Side-chain swaps in a minibinder against GrpE

The starting design is a 64-residue minibinder with two helices, set against a mostly helical surface of an actinomycete GrpE, the nucleotide exchange factor for the chaperone DnaK. All structures here are computed, and each reported effect comes from a model's assessment of the interface rather than from measurement.

Target sequence: MTEDRSTPDDAQRPEGEPTFSFTDKRKVNPEDGSVRPTGATPAAEGQGASEPVDPIDAEAAKLFEQAAEGGDDSAPADAGRVAELEGKVTELTEQLKRDQAEYVNSRRRIEAAAEVSKEAAIAGVLASLIGVLDDVELGRQHGDIAEGTPFHSIAQKLEEVLGSHGLKRFGAVGEEFDPNLHEALMHEDAEDVETPTISLVMQPGYAMNDRILRPARVGTRGPA

Starting binder sequence: MIMLIIQLRMLIRLILQLFREYREAKAKGESEGTLKWFMDQFTETLKKIVVVLDALIRAIANSN

Predicted complex (target, then binder):
């Protein structure tokens, strides 16, 4: 089987790898214009199907191909896969840097407002962190995050830092339903409960001091 | 303080994308070594998030 030898060529995609791009994330280049040599320009928005290959993807594929072809006979696929994933992380990082450059263009207006709304800006960042907390919790539920691992330890530290600065999780089973804190996505009529009570937690709520960052999404039991 | 916010947002977007890639890799049945690599990336990225978050909170406390 095989090619004795000379790995193919240059610019052509190794078969199959290019689709590791996560969807059509070339979602938008908000400015259409000026070409900046820094590479901070976001990807083009006119993502026509035949648009030029994303140079970062093509370059990563070449580098991976060159590194992986070094005689990976029965070597574990892990080494080749790790190299591919490292290239993918590099691409993601570069994409985030391009998105960040777009954000810098709006920074002047944000800075003008920052003195007035420091608390709102902080709450916005904390709200973004809630997505990370959700993913950590999913990992715990699926058994991907075991106690005693470094990831479990640092995730716990993140939660402690947030908690020491006033972040509170709420919306546990057994709490009385409060429409100011909870969003009921389903309800079960129950005659043995006088007030609506949380019976299922689909998504916990979070608050920072007095500000609700996200209501809890719950199922309740109680009178109609 | 703006630079800390920008850094934190970048790190949050990165780790969220890493979680997504991990879930895809696990669904495809990738090897244990690949999945361990993701766990190492989560750990390192979260460490950075904690450092930047702590610095941001201190900057907020001192900006009064």
């Amino acid at each position: 089987m095989t090619e004795d030898r000379s790995t193919p060529d240059d610019a052509q995609r190794p078969e199959g790898e290019p689709t590791f791009s996560f969807t059509d994330k070339r979602k938008v280049n908000p400015e259409d214009g000026s070409v900046r040599p820094t590479g901070a320009t976001p990807a083009a928005e006119g993502q026509g199907a035949s648009e030029p290959v994303d140079p970062i993807d093509a370059e990563a594929a070449k580098l991976f191909e060159q590194a992986a072809e070094g005689g990976d006979d029965s070597a574990p696929a892990d080494a080749g896969r790790v190299a591919e994933l490292e290239g993918k992380v590099t691409e993601l990082t570069e994409q985030l840097k391009r998105d960040q450059a777009e954000y810098v263009n709006s920074r002047r207006r944000i800075e003008a407002a920052a003195e007035v709304s420091k608390e709102a800006a902080i709450a916005g960042v904390l709200a973004s962190l809630i997505g990370v907390l959700d993913d950590v919790e999913l990992g715990r539920q699926h058994g991907d995050i075991a106690e005693g691992t470094p990831f479990h330890s640092i995730a716990q530290k993140l939660e402690e830092v947030l908690g020491s600065h006033g972040l509170k999780r709420f919306g546990a089973v057994g709490e009385e339903f409060d429409p100011n804190l909870h969003e009921a996505l389903m309800h079960e009529d129950a005659e043995d409960v006088e007030t609506p009570t949380i019976s299922l937690v689909m998504q916990p709520g979070y608050a920072m001091n007095d500000r609700i960052l996200r209501p809890a999404r719950v199922g309740t039991r109680g009178p109609a | 303080m703006i630079m800390l916010i920008i850094q934190l947002r970048m790190l949050i977007r990165l780790i969220l994308q890493l979680f997504r890639e991990y879930r895809e890799a696990k669904a495809k049945g990738e090897s244990e070594g690949t999945l361990k690599w993701f766990m190492d990336q989560f750990t390192e990225t979260l460490k950075k998030i904690v450092v930047v978050l702590d610095a941001l909170i201190r900057a907020i406390a001192n900006s009064n």

The binder's first helix lays Leu8, Ile12, Ile15 and Leu16 along the target between Val125 and Val132. Further on, binder Arg23 pairs with target Asp135, while binder Tyr22 and Lys26 meet Asp144 in a target loop. The second helix runs from the target's Pro150 and Phe151 to its His165 and Ile122. Each mutant is made from, and compared with, the best design so far, called the template.

The K26Y mutant, modelled with the target, is seemingly a far weaker binder. Lys26 forms a salt bridge with target Asp144, whereas the neutral tyrosine only grazes it. The binder shifts, and its Arg23 loses the bridge to Asp135 too. A positive charge probably suits this acidic patch, and lysine stays.

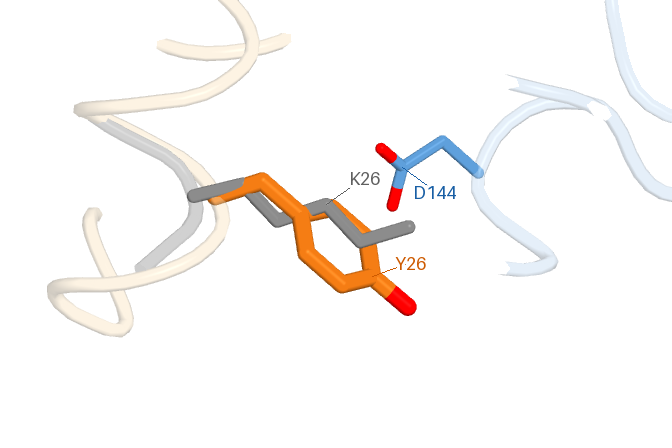
K26Y near target Asp144, with the old binder laid onto the new pose, the old side chain gray, the new one orange and the target residue blue. Each close-up shows one of several predicted models, with close polar atoms joined by dashes; the discussion ignores those that don't recur across predictions.

If T43W goes ahead, the template is predicted to remain much the better binder. Thr43, on the second helix, touches target Pro150 and hydrogen-bonds to the Phe151 backbone. Tryptophan trades that bond for contact with Ile154, and the pose moves, parting binder Phe19 from Phe151 and Arg23 from Asp135. The large double ring may be hard to seat here, and it is dropped.

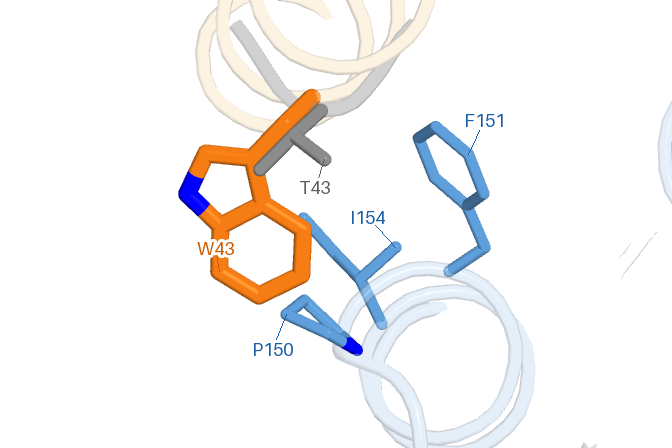
T43W beside target Pro150, Phe151 and Ile154.

Swap in I57L and the design ends up a stronger binder in the prediction. Both side chains rest on target His165 from late in the second helix, so the direct contact does not explain the gain. The binder resettles, giving up the Thr43 hydrogen bond, which therefore seems dispensable. This mutant becomes the template.

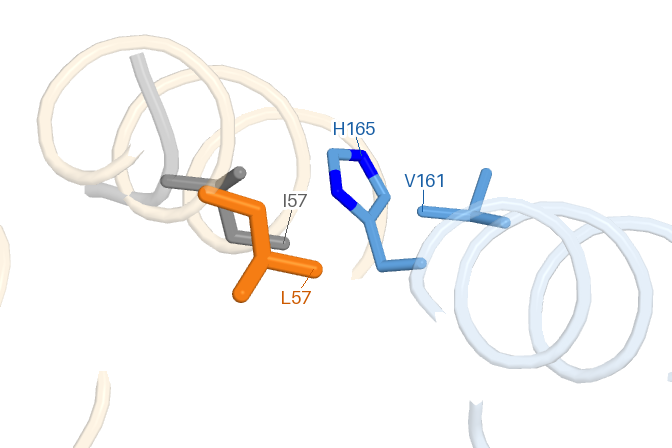
I57L beside target Val161 and His165.

Compared with the template, L8W, I12Y and K47V together produce looser predicted binding. Binder position 8 moves from target Val125 to Leu129, Tyr12 leaves Leu129 for Val132 and hydrogen-bonds to the Ser128 backbone, and Val47 keeps the lysine's contact with Ile154. In the shifted pose, binder Ile15 and Leu16 lose Val132, and Phe19 loses Phe151. The two new rings may disturb the first helix's fit, though no single swap can be blamed. None is kept.

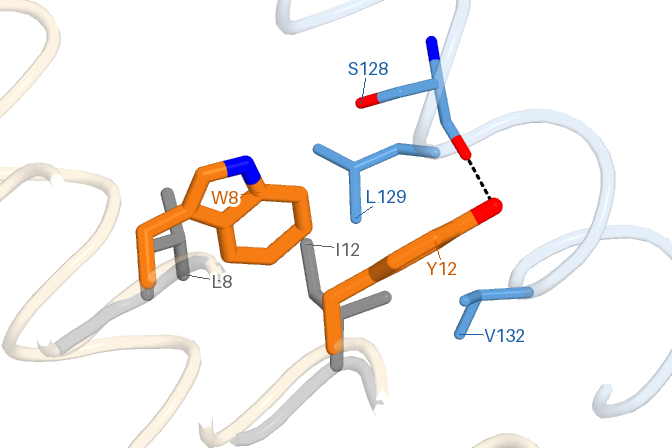
I12Y and L8W near target Ser128, Leu129 and Val132, with the old binder laid onto the new pose.

Modelled in the complex, the I5F mutant appears to be a stronger binder. Early in the first helix, the template's Ile5 touches target Ala121 and Ile122, while phenylalanine lies against Val125 instead. Binder Ile60 and Ser63 also gain contacts with target Lys118. The ring plausibly helps seat both ends of the binder around this hydrophobic patch, and Phe5 joins Leu57 in the template.

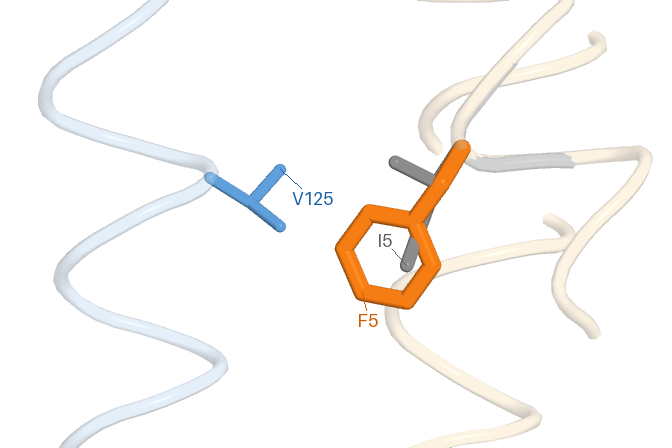
I5F near target Val125, with the old binder laid onto the new pose.

If Y22R, D54Y and L56M go ahead, the template is expected to be the better binder by a wide margin. Arg22 replaces a hydrogen bond to target Asp144 with a salt bridge, Tyr54 settles on Val161 where aspartate only brushed it, and Met56 nearly loses the leucine's hold on Val125. The pose shifts, and binder Leu57 comes off Val125 too. Poorer packing there may outweigh the new contacts, and all three swaps are discarded.

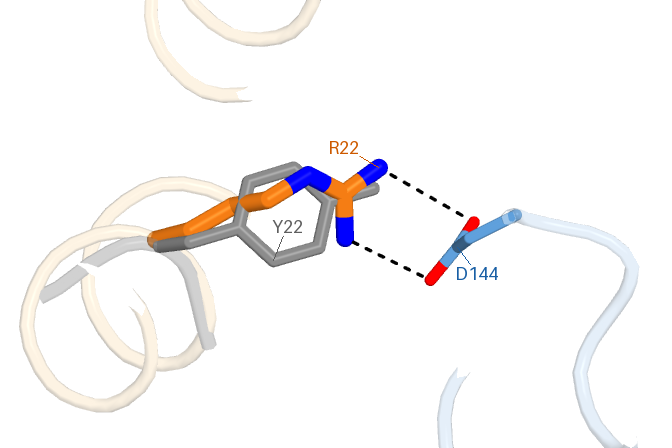
Y22R near target Asp144, with the old binder laid onto the new pose.

Swap in L8I and predicted binding ends up far weaker. Leu8 only skims target Val125, Ser128 and Leu129 in this template, and isoleucine makes no lasting contact. As the binder moves, its Leu53, Leu57 and Ile60 lose Val161, Val125 and Ala121 respectively. Branching next to the backbone may alter how the two binder helices sit together, so even a lightly engaged residue can matter. Leucine stays.

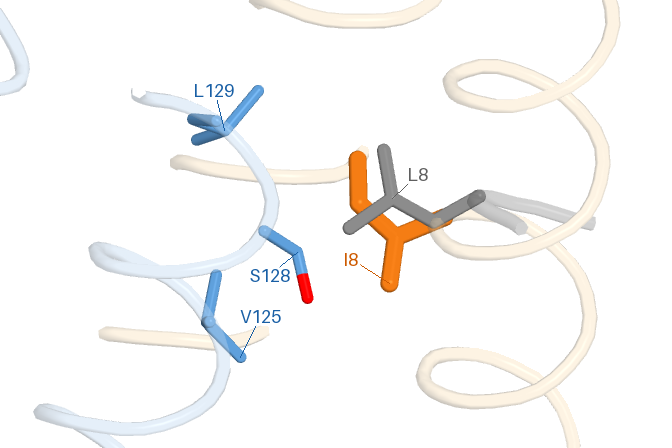
L8I with target Val125, Ser128 and Leu129.

Against the template, M39E, T43V and A61E produce roughly equivalent predicted binding. Glu39 gives up the methionine's contacts with target Asp144 and Phe151, while Val43 keeps Pro150 and adds Phe151. Where Ala61 hardly reached Lys118, Glu61 bonds to it through the backbone, touches Ile122 and hydrogen-bonds to His165. Gains and losses along the second helix may cancel, and the template stands.

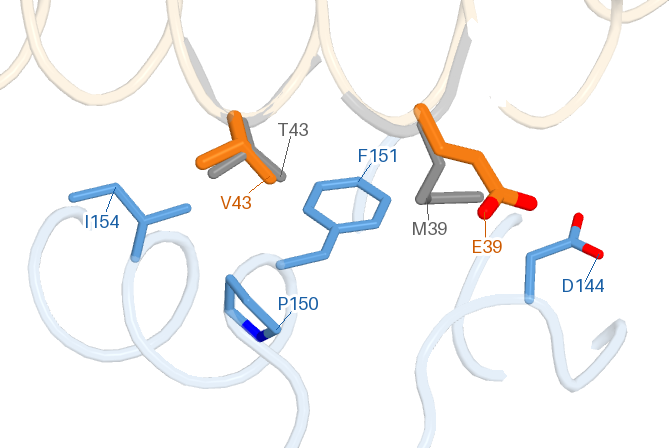
T43V and M39E with target Asp144, Pro150, Phe151 and Ile154.

The mutant with F42Y, L53I and L57F, once modelled, seems little different as a binder. Tyr42 keeps a ring on target Phe151. Ile53 loses Leu162, while Phe57 picks up Leu162 and Val161 but releases Leu126, perhaps just redistributing the hydrophobic packing. Binder Phe19 loses Phe151 and Arg23 its salt bridge, so neither contact looks essential in every setting. The template is unchanged.

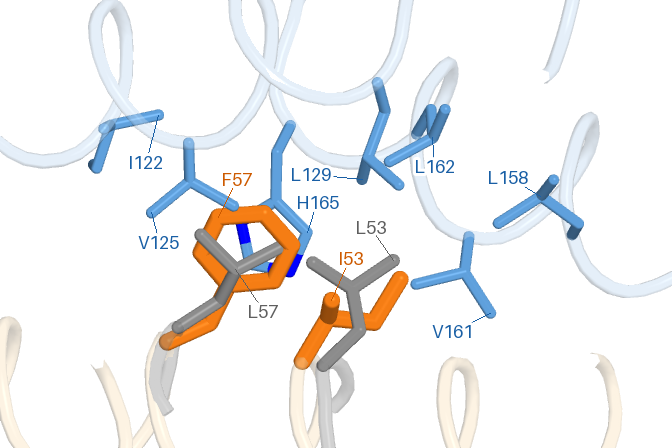
L57F and L53I among target Ile122, Val125, Leu129, Leu158, Val161, Leu162 and His165.

If Y22R, F42Q and L57Y go ahead, the template is predicted to stay the better binder. Arg22 again forms a salt bridge with target Asp144, and Gln42 still meets Phe151. Tyr57, however, keeps only His165 of the leucine's partners, losing Ile122, Val125 and Leu126 as the pose shifts. Since phenylalanine reaches that greasy patch, the tyrosine hydroxyl may be unwelcome, although its effect is not isolated. These swaps are left behind.

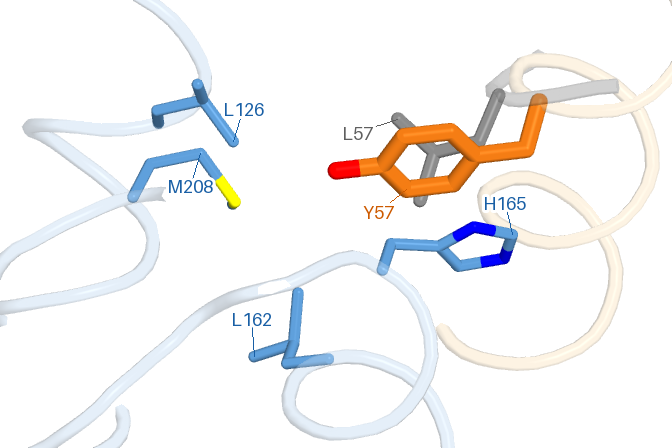
L57Y near target Leu126, Leu162, His165 and Met208, with the old binder laid onto the new pose.

Swap in L56M alone and the design ends up a far weaker binder in the model. Methionine touches target Val125 as leucine does, but the binder moves: Leu57 leaves Val125, Ile60 leaves Ala121, and Ser63 loses its backbone bond to Lys118. Compact, branched leucine may brace this end better than a flexible chain, and it is retained. This swap could also account for the earlier triple mutant that contains it.

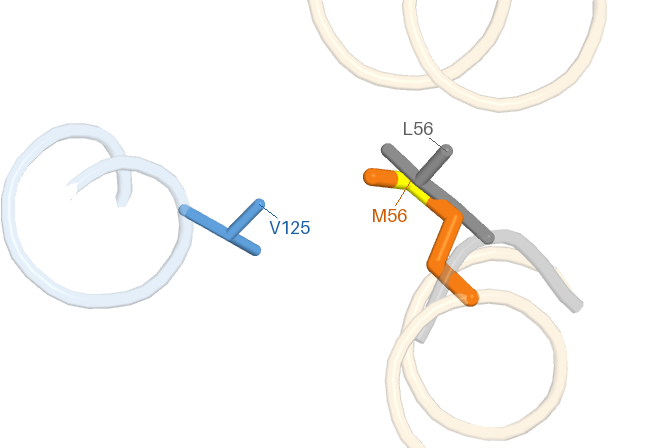
L56M beside target Val125.

Relative to the template, L46W produces much looser predicted binding. Leu46, midway along the second helix, nestles among target Phe151, Ile154 and Ala155. The mutant cannot be placed reliably, so its contacts are unknown. Tryptophan is probably too large for the space and is not adopted.

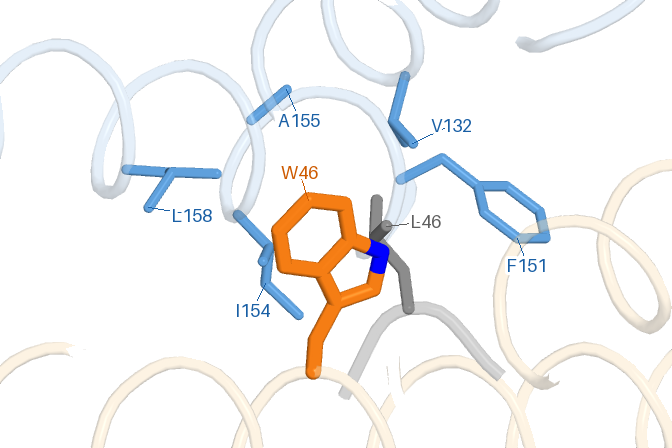
L46W with target Val132, Phe151, Ile154, Ala155 and Leu158.

The L46Q mutant, modelled with the target, also seems a far weaker binder. Again no trustworthy arrangement emerges. Glutamine is close to leucine in size but polar, so the two mutants together suggest that this site needs both moderate size and hydrophobic character. Leu46 stays.

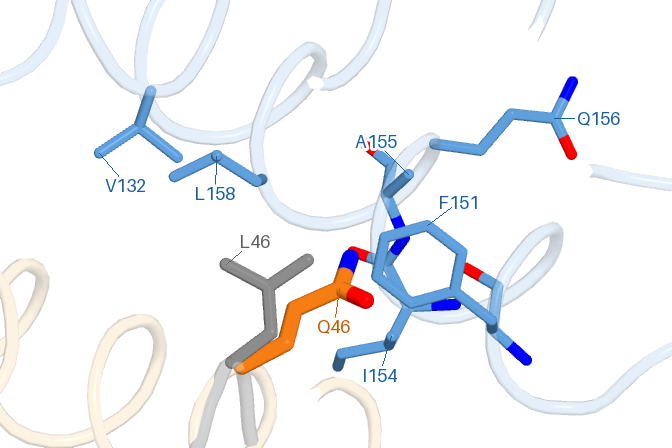
L46Q laid onto the earlier design's pose, with target Val132, Phe151, Ile154, Ala155, Gln156 and Leu158.

If F42L, L53A and L57I go ahead, the template is predicted to be outperformed. Leu42 keeps the contact with target Phe151. Ala53 gives up Val161 and Leu162 and scarcely reaches Leu129, while Ile57 holds Ile122, Val125 and His165 but loses Leu126. Elsewhere, binder Phe19, Lys26 and Asp54 gain packing against Val136, Asp144 and Val161 respectively. Smaller side chains may let their neighbours settle closer, though the credit belongs to the set. All three enter the template.

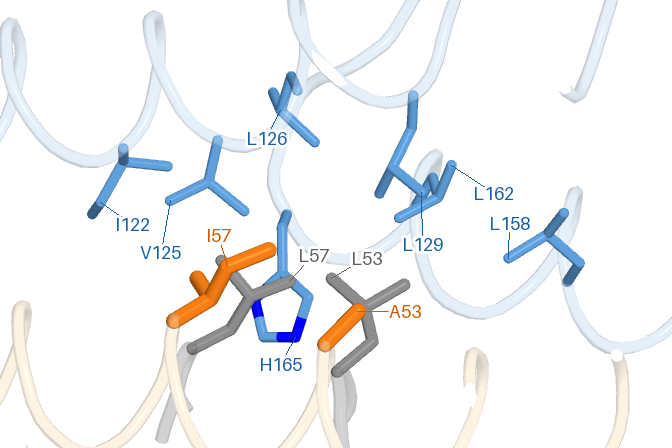
L57I and L53A among target Ile122, Val125, Leu126, Leu129, Leu158, Leu162 and His165.

Swap I57L into this template and predicted binding ends up about the same. Leucine regains target Leu126, but binder Val50 loses Ile154 and Arg58 loses His165. The same swap helps in the starting design, so its value seems to depend on its surroundings. Ile57 remains.

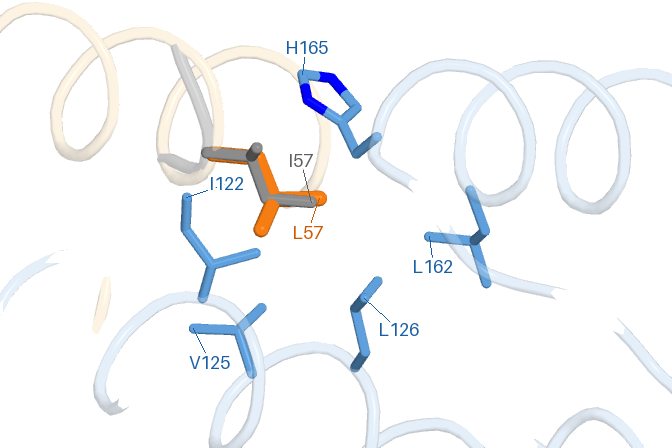
I57L near target Ile122, Val125, Leu126, Leu162 and His165, with the old binder laid onto the new pose.

Compared with the template, T43F, I57F and A61V produce similar computed binding. Phe43 adds target Ile154, Phe57 adds Leu126, Val161 and Leu162, and Val61 preserves the backbone bond to Lys118. Binder Asp54 loses Val161 and His165, and Arg58 also leaves His165, which may offset the extra packing. The swaps are not carried forward.

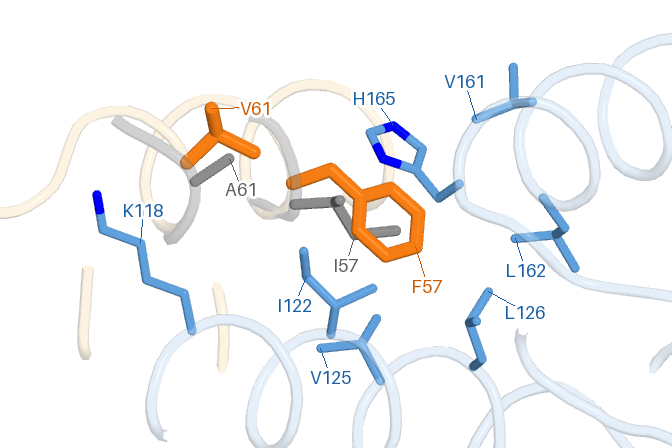
I57F and A61V with target Lys118, Ile122, Val125, Leu126, Val161, Leu162 and His165.

The best design overall carries I5F, F42L and L53A, with position 57 back at its original isoleucine. It is predicted to bind far better than the start, and its interface is modelled with confidence.

Final binder sequence: MIMLFIQLRMLIRLILQLFREYREAKAKGESEGTLKWFMDQLTETLKKIVVVADALIRAIANSN

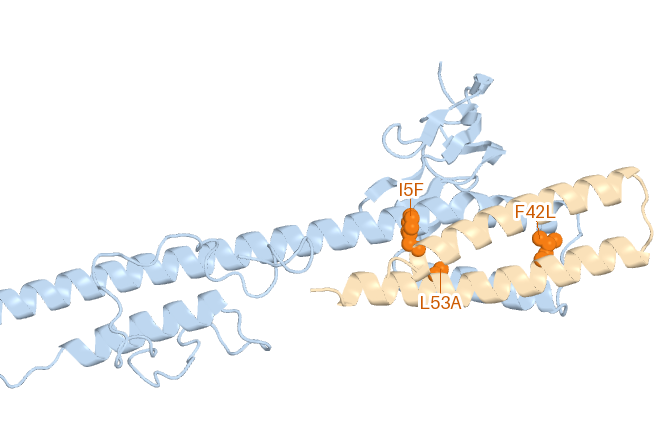
The whole final complex, with the target pale blue, the binder pale orange and side chains that differ from the start as orange spheres.

Against GrpE, the predictions favor a well-fitted hydrophobic face. Binder Ile12, Ile15 and Leu16 cover target Val132, while Phe19, Leu42, Leu46 and Val50 gather around target Phe151 and Ile154. Binder Leu56, Ile57 and Ile60 cover the patch around target Ile122 and Val125. Leucine is preferred at binder positions 8, 46 and 56, and phenylalanine at 5, although that ring is not among the final interface contacts. Position 57 accepts isoleucine, leucine or phenylalanine, and 53 can be as small as alanine alongside Leu42 and Ile57.

At the polar margins, the predictions favor binder Lys26 against target Asp144, accompanied in the best design by Tyr22 on the same residue, Arg23 on Asp135 and Asp54 on His165. They argue against tyrosine at 26, tryptophan at 43 or 46, glutamine at 46, and even the mild-looking L8I and L56M. Added bulk or a new contact seems worthwhile only when the rest of the binder stays well seated.